Interviewer: An arginine on one strand of the target, a DUF4382 domain-containing protein from a Gemmatimonadota bacterium, reaches across to hydrogen-bond with the backbone of a 69-residue minibinder.

The target is: MTVGLAALVAAACPYDRLLTSNGGLAISGGGGGSGPDALFFLVQPNDATAGNIITPAIQVEVLDSLRRPDTAYVNAITMSFAVNNVGARLSGTLSVVPVNGIASFGDLVVDKSASGFILRADGPGALTKTSTPFTIFAP

The starting binder is: LEYDFYDKDTGRRYRAEADRDYDRGTAELRFYADNGDYKSQNLNTEGLSDFEFIDNMFDIFLYYYKFFQ

Here is the predicted structure of the unmutated complex.
């Protein structure tokens, strides 16, 4: 499980009171077994060429509130842009029902080149997760 | 929202800012290095709870930090 930036930065930056510098909210992905599911990018979007399928397939895992795979999750996971500075279109199969808790997106295509694209994965009852940034090169 | 970072290994300092527009479903994220470099992006925050926004915002700031290394 990837710990959020606040936890990582707090370990690396002793002057940093990030979560409380302006009265901000502490974020916890763990706790008892009664919280929402979480999403995790097992395979991040790789760099690709505009008009070509992003390979390897992007994989999103569904975890329960105890960070165990939620193999009983039955709803589709939907992919969209979190950051899209050029108004590109994301196409392919955008909603995928997980198999054994993993949704695989093997045919996604971005139609415009730019750096700094970020995807987001959404699912009912699961916390939204953004991908790492990736670049789409001109053909 | 405003945050200051200090990198113990390099001695460099960074500032991160986030301005969320709940009506538009967006947030402007800004990340400044102490050498004048910066990155600014608009994040789609439609439908995000405060918890979801903060968690994903910090992940994005980490990516900007790594970009400037």
């Amino acid at each position: 499980m990837t710990v959020g930036l606040a936890a990582l930065v707090a370990a690396a930056c002793p002057y940093d009171r990030l979560l409380t510098s302006n009265g901000g909210l502490a974020i916890s992905g763990g706790g008892g077994g009664s919280g929402p599911d979480a999403l995790f990018f097992l395979v991040q979007p790789n760099d690709a060429t505009a008009g070509n399928i992003i390979t390897p397939a992007i994989q999103v895992e569904v975890l329960d509130s105890l960070r165990r795979p939620d193999t009983a999750y039955v709803n589709a996971i939907t992919m969209s842009f979190a950051v899209n500075n050029v108004g590109a279109r994301l196409s392919g199969t955008l909603s995928v029902v997980p198999v054994n808790g993993i949704a695989s997106f093997g045919d996604l295509v971005v139609d415009k080149s730019a750096s700094g694209f970020i995807l987001r994965a959404d699912g009912p009852g699961a916390l939204t997760k953004t991908s790492t940034p990736f670049t789409i090169f001109a053909p | 929202l405003e945050y200051d970072f200090y990198d113990k290994d390099t001695g460099r300092r960074y500032r991160a800012e986030a301005d969320r527009d709940y009506d538009r479903g967006t947030a402007e994220l800004r990340f400044y290095a102490d050498n004048g470099d910066y990155k600014s992006q608009n994040l789609n925050t439609e439908g995000l709870s405060d918890f979801e926004f903060i968690d994903n915002m910090f992940d994005i700031f980490l990516y900007y930090y790594k970009f400037f290394q």

How do they meet?

Designer: That arginine is the target's R120. The binder's fourth strand makes a backbone hydrogen bond with nearby A82, and its helix lies along the target's loop from L127 to P133. All structures and binding outcomes here are computed, not measured. Each candidate is compared with the parent, the best design so far.

Interviewer: The binder's F5 rests on target L18, N44 contacts target A82 and R120, and Y63 lies against target T132 and P133. Evaluate F5->N, N44->P and Y63->F together: better, worse or equivalent?

Designer: A far worse binder is predicted, with no reliable placement on the target. Proline lacks the backbone NH used in strand pairing, which makes it a suspect, but the three edits cannot be separated.

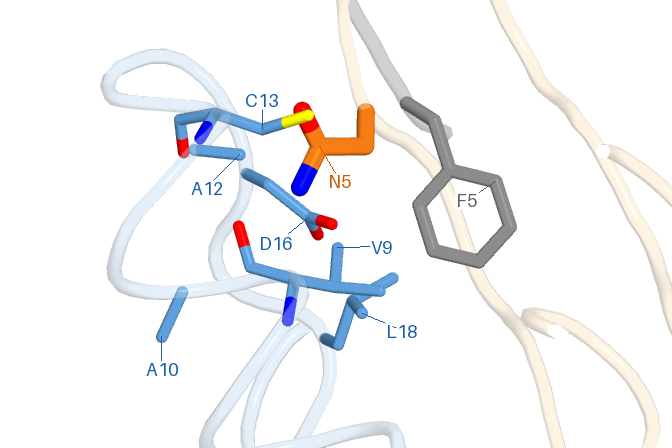
F5->N overlaid on the parent's pose near target C13, D16 and L18, with the old side chain gray, the new one orange and target residues blue. Only one of the repeated predictions is pictured each time, with dashes for its possible hydrogen bonds; the text goes by what most predictions agree on, which may be fewer bonds.

Interviewer: Y3, on the binder's first strand, only grazes target N22. Give me a call on Y3->E: keep, cut or indifferent?

Designer: Indifferent; predicted binding is about flat, so the parent stays. The binder shifts, E3 meets target T20, and binder K8 reaches target L19. The tyrosine apparently contributes little.

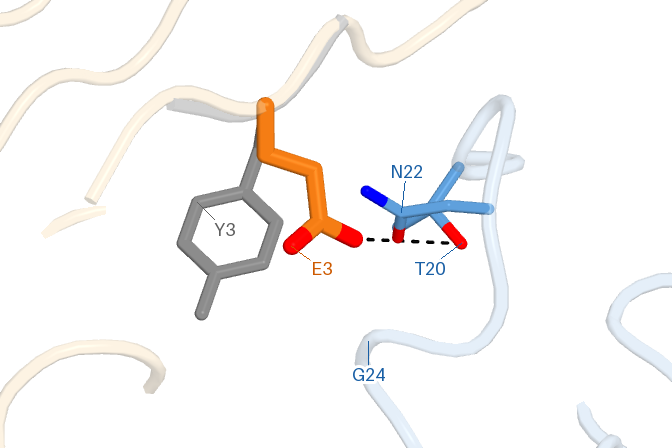
Y3->E near target T20, N22 and G24, with the old binder overlaid on the new pose.

Interviewer: The binder's loop residue K8 has no lasting contact, L43 sits against target A82, and I60 against target I118. Would ordering K8->Y, L43->M and I60->A give me a better binder?

Designer: No, a much worse one in the prediction, with no dependable pose. Alanine probably cannot reach I118 as isoleucine does, though the other edits may share the blame.

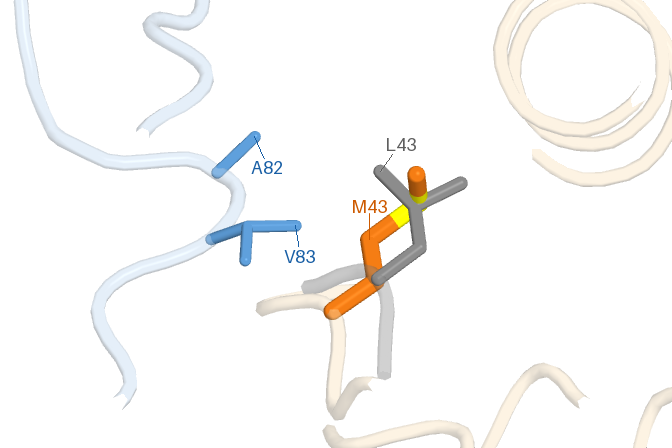
L43->M beside target A82 and V83.

Interviewer: The backbone of binder E46 bonds to target R120. On the helix, E52 lies against target L127 and hydrogen-bonds to T128, while D55 brushes target I27 and K129. Is binding impaired by E46->T, E52->R and D55->K?

Designer: Yes, severely, as modelled, and no convincing complex forms. Three acids disappear and two positive charges arrive near the target's K129, so repulsion is plausible for the set.

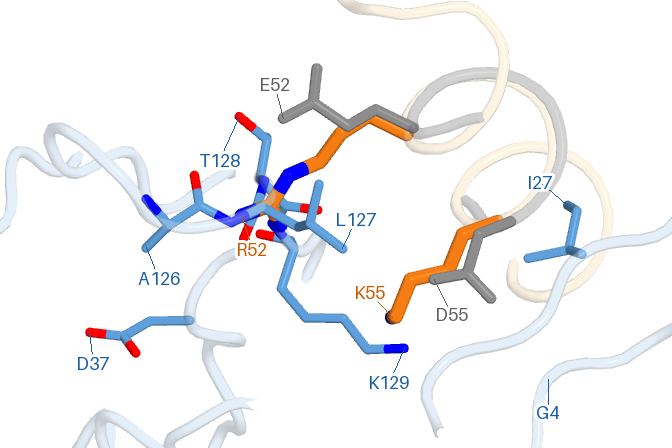
E52->R and D55->K overlaid on the parent's pose near target I27, L127, T128 and K129.

Interviewer: Binder E52 bonds to both the backbone and side chain of target T128. Does E52->Q alone make a better or a worse binder?

Designer: A far worse one by prediction, again without a trustworthy pose. Glutamine is nearly the same size, but it is neutral and replaces an accepting oxygen with a donating NH2. I infer that this loop needs the carboxylate.

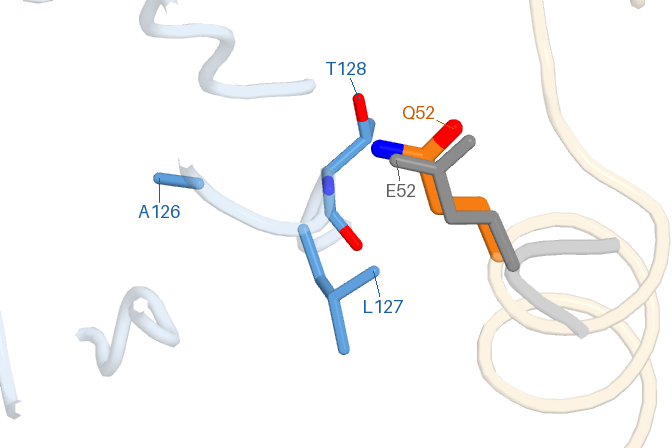
E52->Q overlaid on the parent's pose beside target A126, L127 and T128.

Interviewer: Binder L1 and L62 have no regular target partners, while N44 pairs with target A82 and bonds through its backbone to R120. Evaluate L1->M, N44->Y and L62->Q.

Designer: A much worse binder is expected. In a shifted pose, M1 meets target L5, and Q62 reaches target G23 and G24. Y44 keeps the A82 pairing but loses R120, and binder E52 and N56 each lose a bond to target T128, although N56 gains another. The new contacts apparently do not make up for those losses.

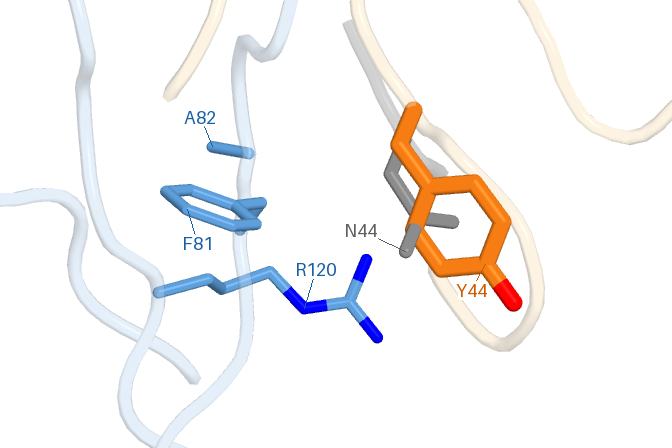
N44->Y beside target F81, A82 and R120.

Interviewer: Take that same asparagine, between target A82 and R120, by itself. Keep, cut or indifferent on N44->W?

Designer: Cut; predicted binding worsens sharply, and the binder finds no settled position. The large indole may not fit where the two backbones come together.

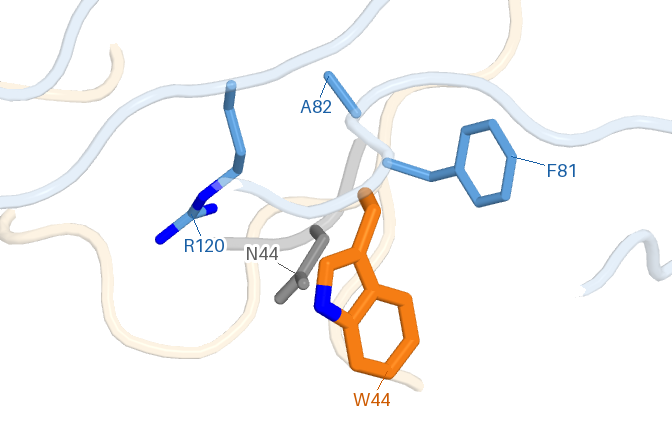
N44->W beside target F81, A82 and R120.

Interviewer: The binder's loop residue L48 nestles against target R120 and T128, F51 skims target I27, and D59 forms a salt bridge with target K129. Would ordering L48->T, F51->Y and D59->V improve on the parent?

Designer: No, the candidate is predicted to be far worse and has no credible pose. Valine cannot form the salt bridge, and threonine offers less nonpolar surface than leucine. Either could matter, as could the added hydroxyl at 51.

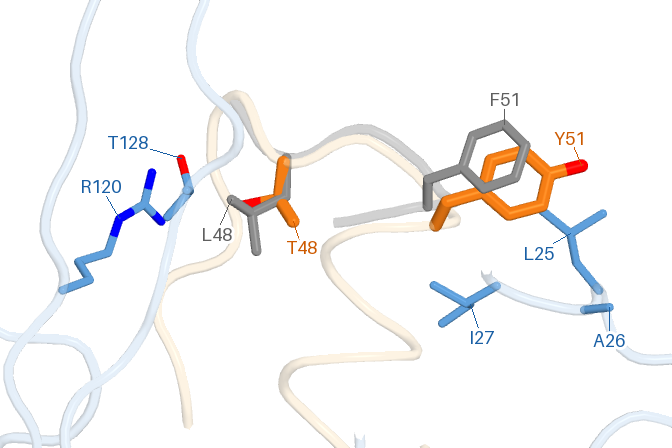
F51->Y and L48->T overlaid on the parent's pose near target L25, I27, R120 and T128.

Interviewer: Again, binder L48 touches target R120 and T128, D55 lightly meets target I27 and K129, and L62 has no consistent partner. Is binding impaired by L48->A, D55->Y and L62->Y?

Designer: Yes, heavily, in the prediction, with no reliable arrangement. Alanine may leave a gap at 48, or the two new rings may crowd the helix face.

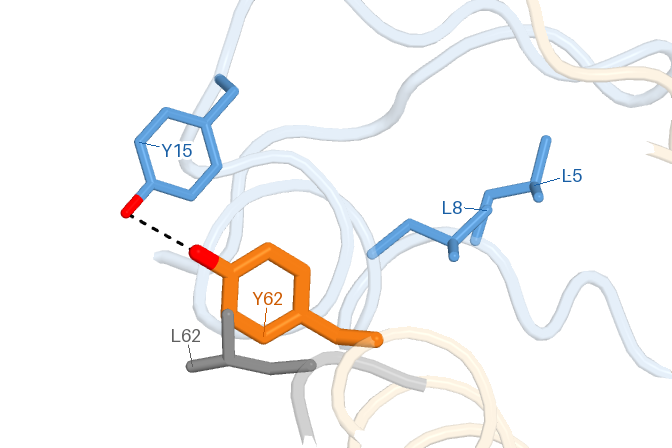
L62->Y near target L5, L8 and Y15.

Interviewer: Binder N44 contacts the target's A82 and R120. Does N44->K make a better or a worse binder?

Designer: A far worse one is predicted, without a dependable pose. A positive charge near R120 could be unfavorable, but neutral tryptophan also fares badly, so the shared problem may be replacing a short amide with something larger.

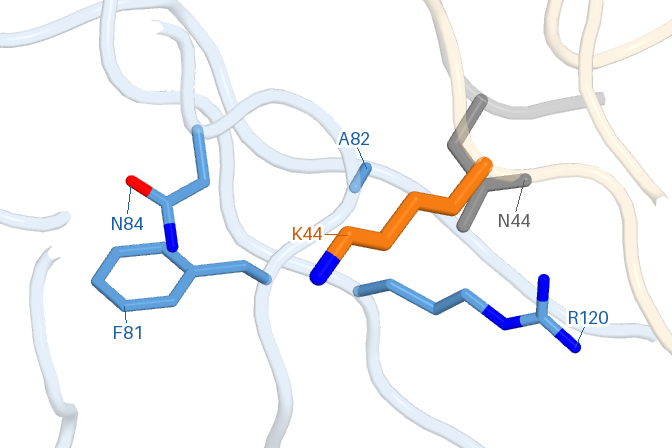
N44->K among target F81, A82, N84 and R120.

Interviewer: Evaluate N44->M, a flexible, uncharged side chain at that same junction with target A82 and R120.

Designer: Much worse, as computed. M44 keeps the A82 pairing and touches target F81, but the R120 bond goes. Binder E52 loses a bond to target T128, and N56 loses its bonds to the T128 and T130 backbone while gaining one to the T128 side chain. Asparagine's compact, polar shape seems to let strand and helix seat together.

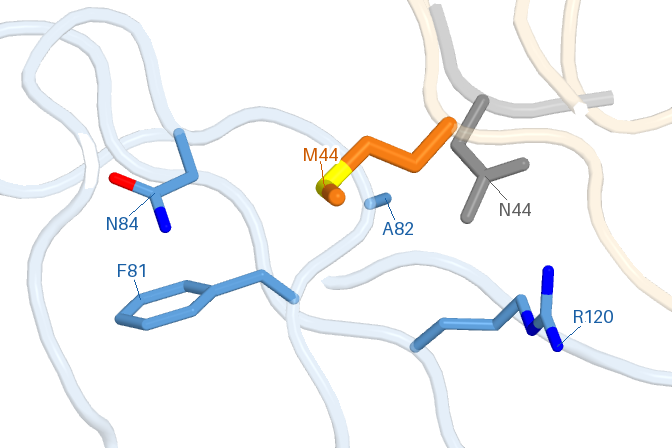
N44->M among target F81, A82, N84 and R120.

Interviewer: Binder Y3 grazes target N22, Q41 lies on target V83 and hydrogen-bonds to N85, and L48 meets target R120 and T128. What is your call on Y3->F, Q41->L and L48->V?

Designer: Keep; predicted binding improves, and this becomes the parent. The pose moves, F3 settles against target Y15, L41 only brushes V83, and V48 retains both partners. Binder Y64 gains target P133 and L43 moves from target A82 to V83, while F5 leaves target L18 and E52 loses one bond to T128. Better nonpolar packing may explain the gain, but no edit is isolated.

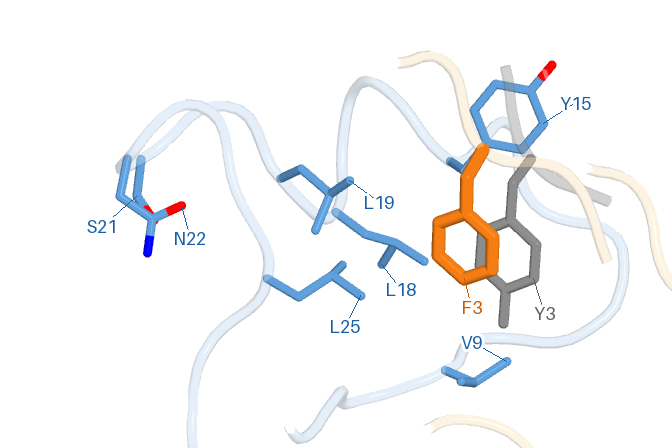
Y3->F near target Y15, L18, L19 and N22.

Interviewer: The new parent's V48 sits against target R120 and T128. Would ordering V48->L, restoring the leucine, give me a better binder?

Designer: Yes, a better one by prediction, and it becomes the parent, with F3 and L41 retained. L48 has the same partners, but the binder shifts: L41 rests on target V83, L43 returns to A82, and N44 gains a bond to the backbone of target F81. Leucine's extra reach probably seats the strand better. It also suggests that the previous gain comes from Y3->F, Q41->L or both.

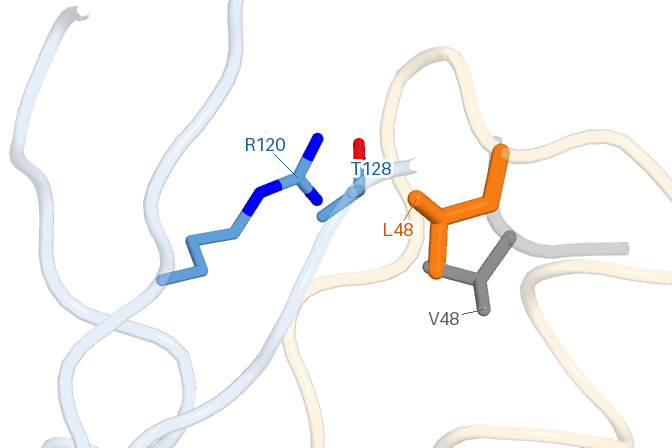
V48->L beside target R120 and T128.

Interviewer: In this parent, L43 contacts target A82, L48 contacts target R120 and T128, and D55 has no persistent partner. Is binding impaired by L43->Q, L48->P and D55->E?

Designer: Yes, greatly, as modelled, and no convincing pose emerges. Two interface leucines go at once, and proline may also distort the loop. Their separate effects are unknown.

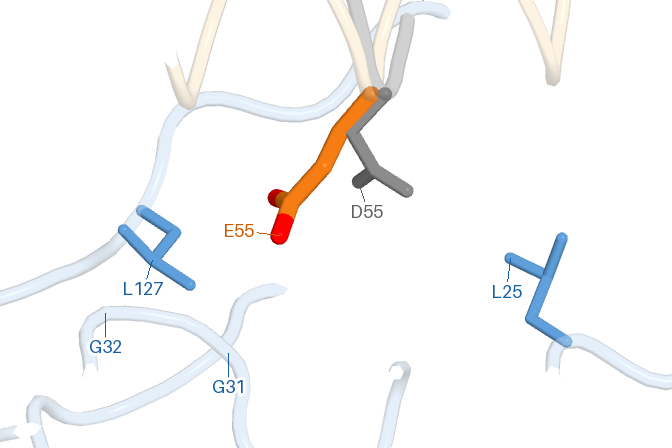
D55->E overlaid on the parent's pose near target L25, G31, G32 and L127.

Interviewer: Y64, late in the binder's helix, lies against target P133. Does Y64->A make a better or a worse binder?

Designer: A worse one is predicted, so the tyrosine stays. A64 holds no contact, and as the binder shifts, N44 loses its bond to target F81. Binder F67 reaches P133 and F51 reaches target L25, apparently without compensating. Aromatic rings stack well on proline, which probably explains the tyrosine's value.

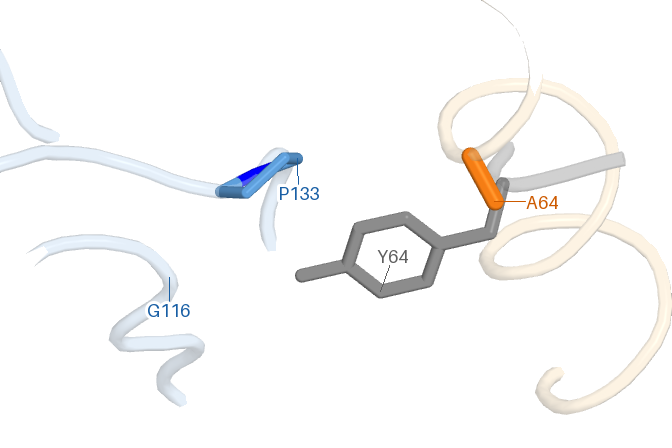
Y64->A near target G116 and P133.

Interviewer: The parent's F51 now rests on target L127. Evaluate F51->M.

Designer: Roughly equivalent in the prediction, so the parent stays. M51 only skims target I27, the pose shifts, and binder N44 again loses its bond to target F81. The contacts do not explain why those losses cost so little.

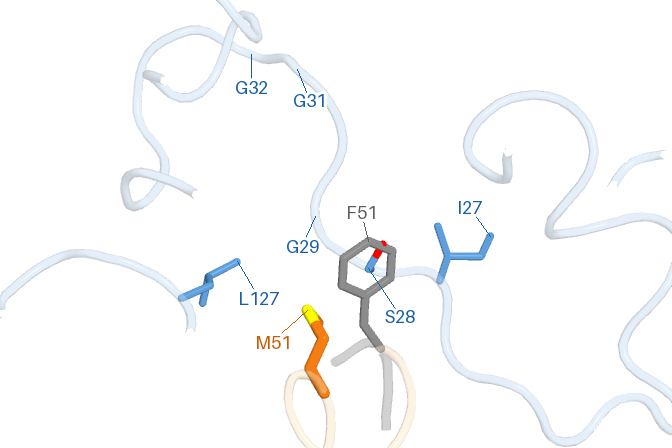
F51->M near target I27, S28, G29 and L127.

Interviewer: Which design comes out best overall?

Designer: The one carrying just Y3->F and Q41->L, with leucine restored at 48. It is predicted to bind far better than the start, with a confidently modelled interface.

Its sequence is: LEFDFYDKDTGRRYRAEADRDYDRGTAELRFYADNGDYKSLNLNTEGLSDFEFIDNMFDIFLYYYKFFQ

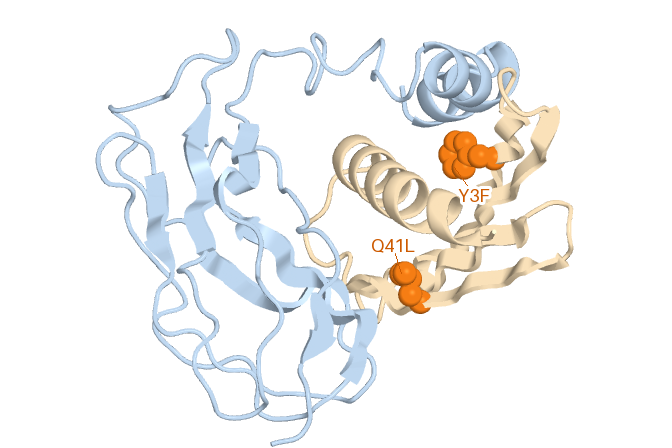
The final complex, with the target pale blue, the binder pale orange and side chains that differ from the start shown as orange spheres.

Interviewer: What does this target want from a binder?

Designer: The predictions favor a strand paired with target A82, carrying asparagine at binder position 44 and leucines at 41 and 43 against target V83 and A82. Against target R120 and T128, leucine at 48 beats valine. The binder's helix needs glutamate at 52 for target T128 and benefits from tyrosine at 64 on P133.

The best model also has binder N56 bonding to target T128 and T130, salt bridges from D59 to target K129 and from K8 to target D16, and packing of F58 on target Y15 and L25, I60 on I118, and Y63 on T132 and P133. None of those is tested alone. Position 51 accepts methionine, and F3 holds no steady contact in that model, so its role is uncertain.

The predictions argue against larger side chains at 44, neutralizing E52 and trimming Y64 to alanine. Less certainly, they also disfavor proline at 44 or 48 and added positive charge near the target's K129.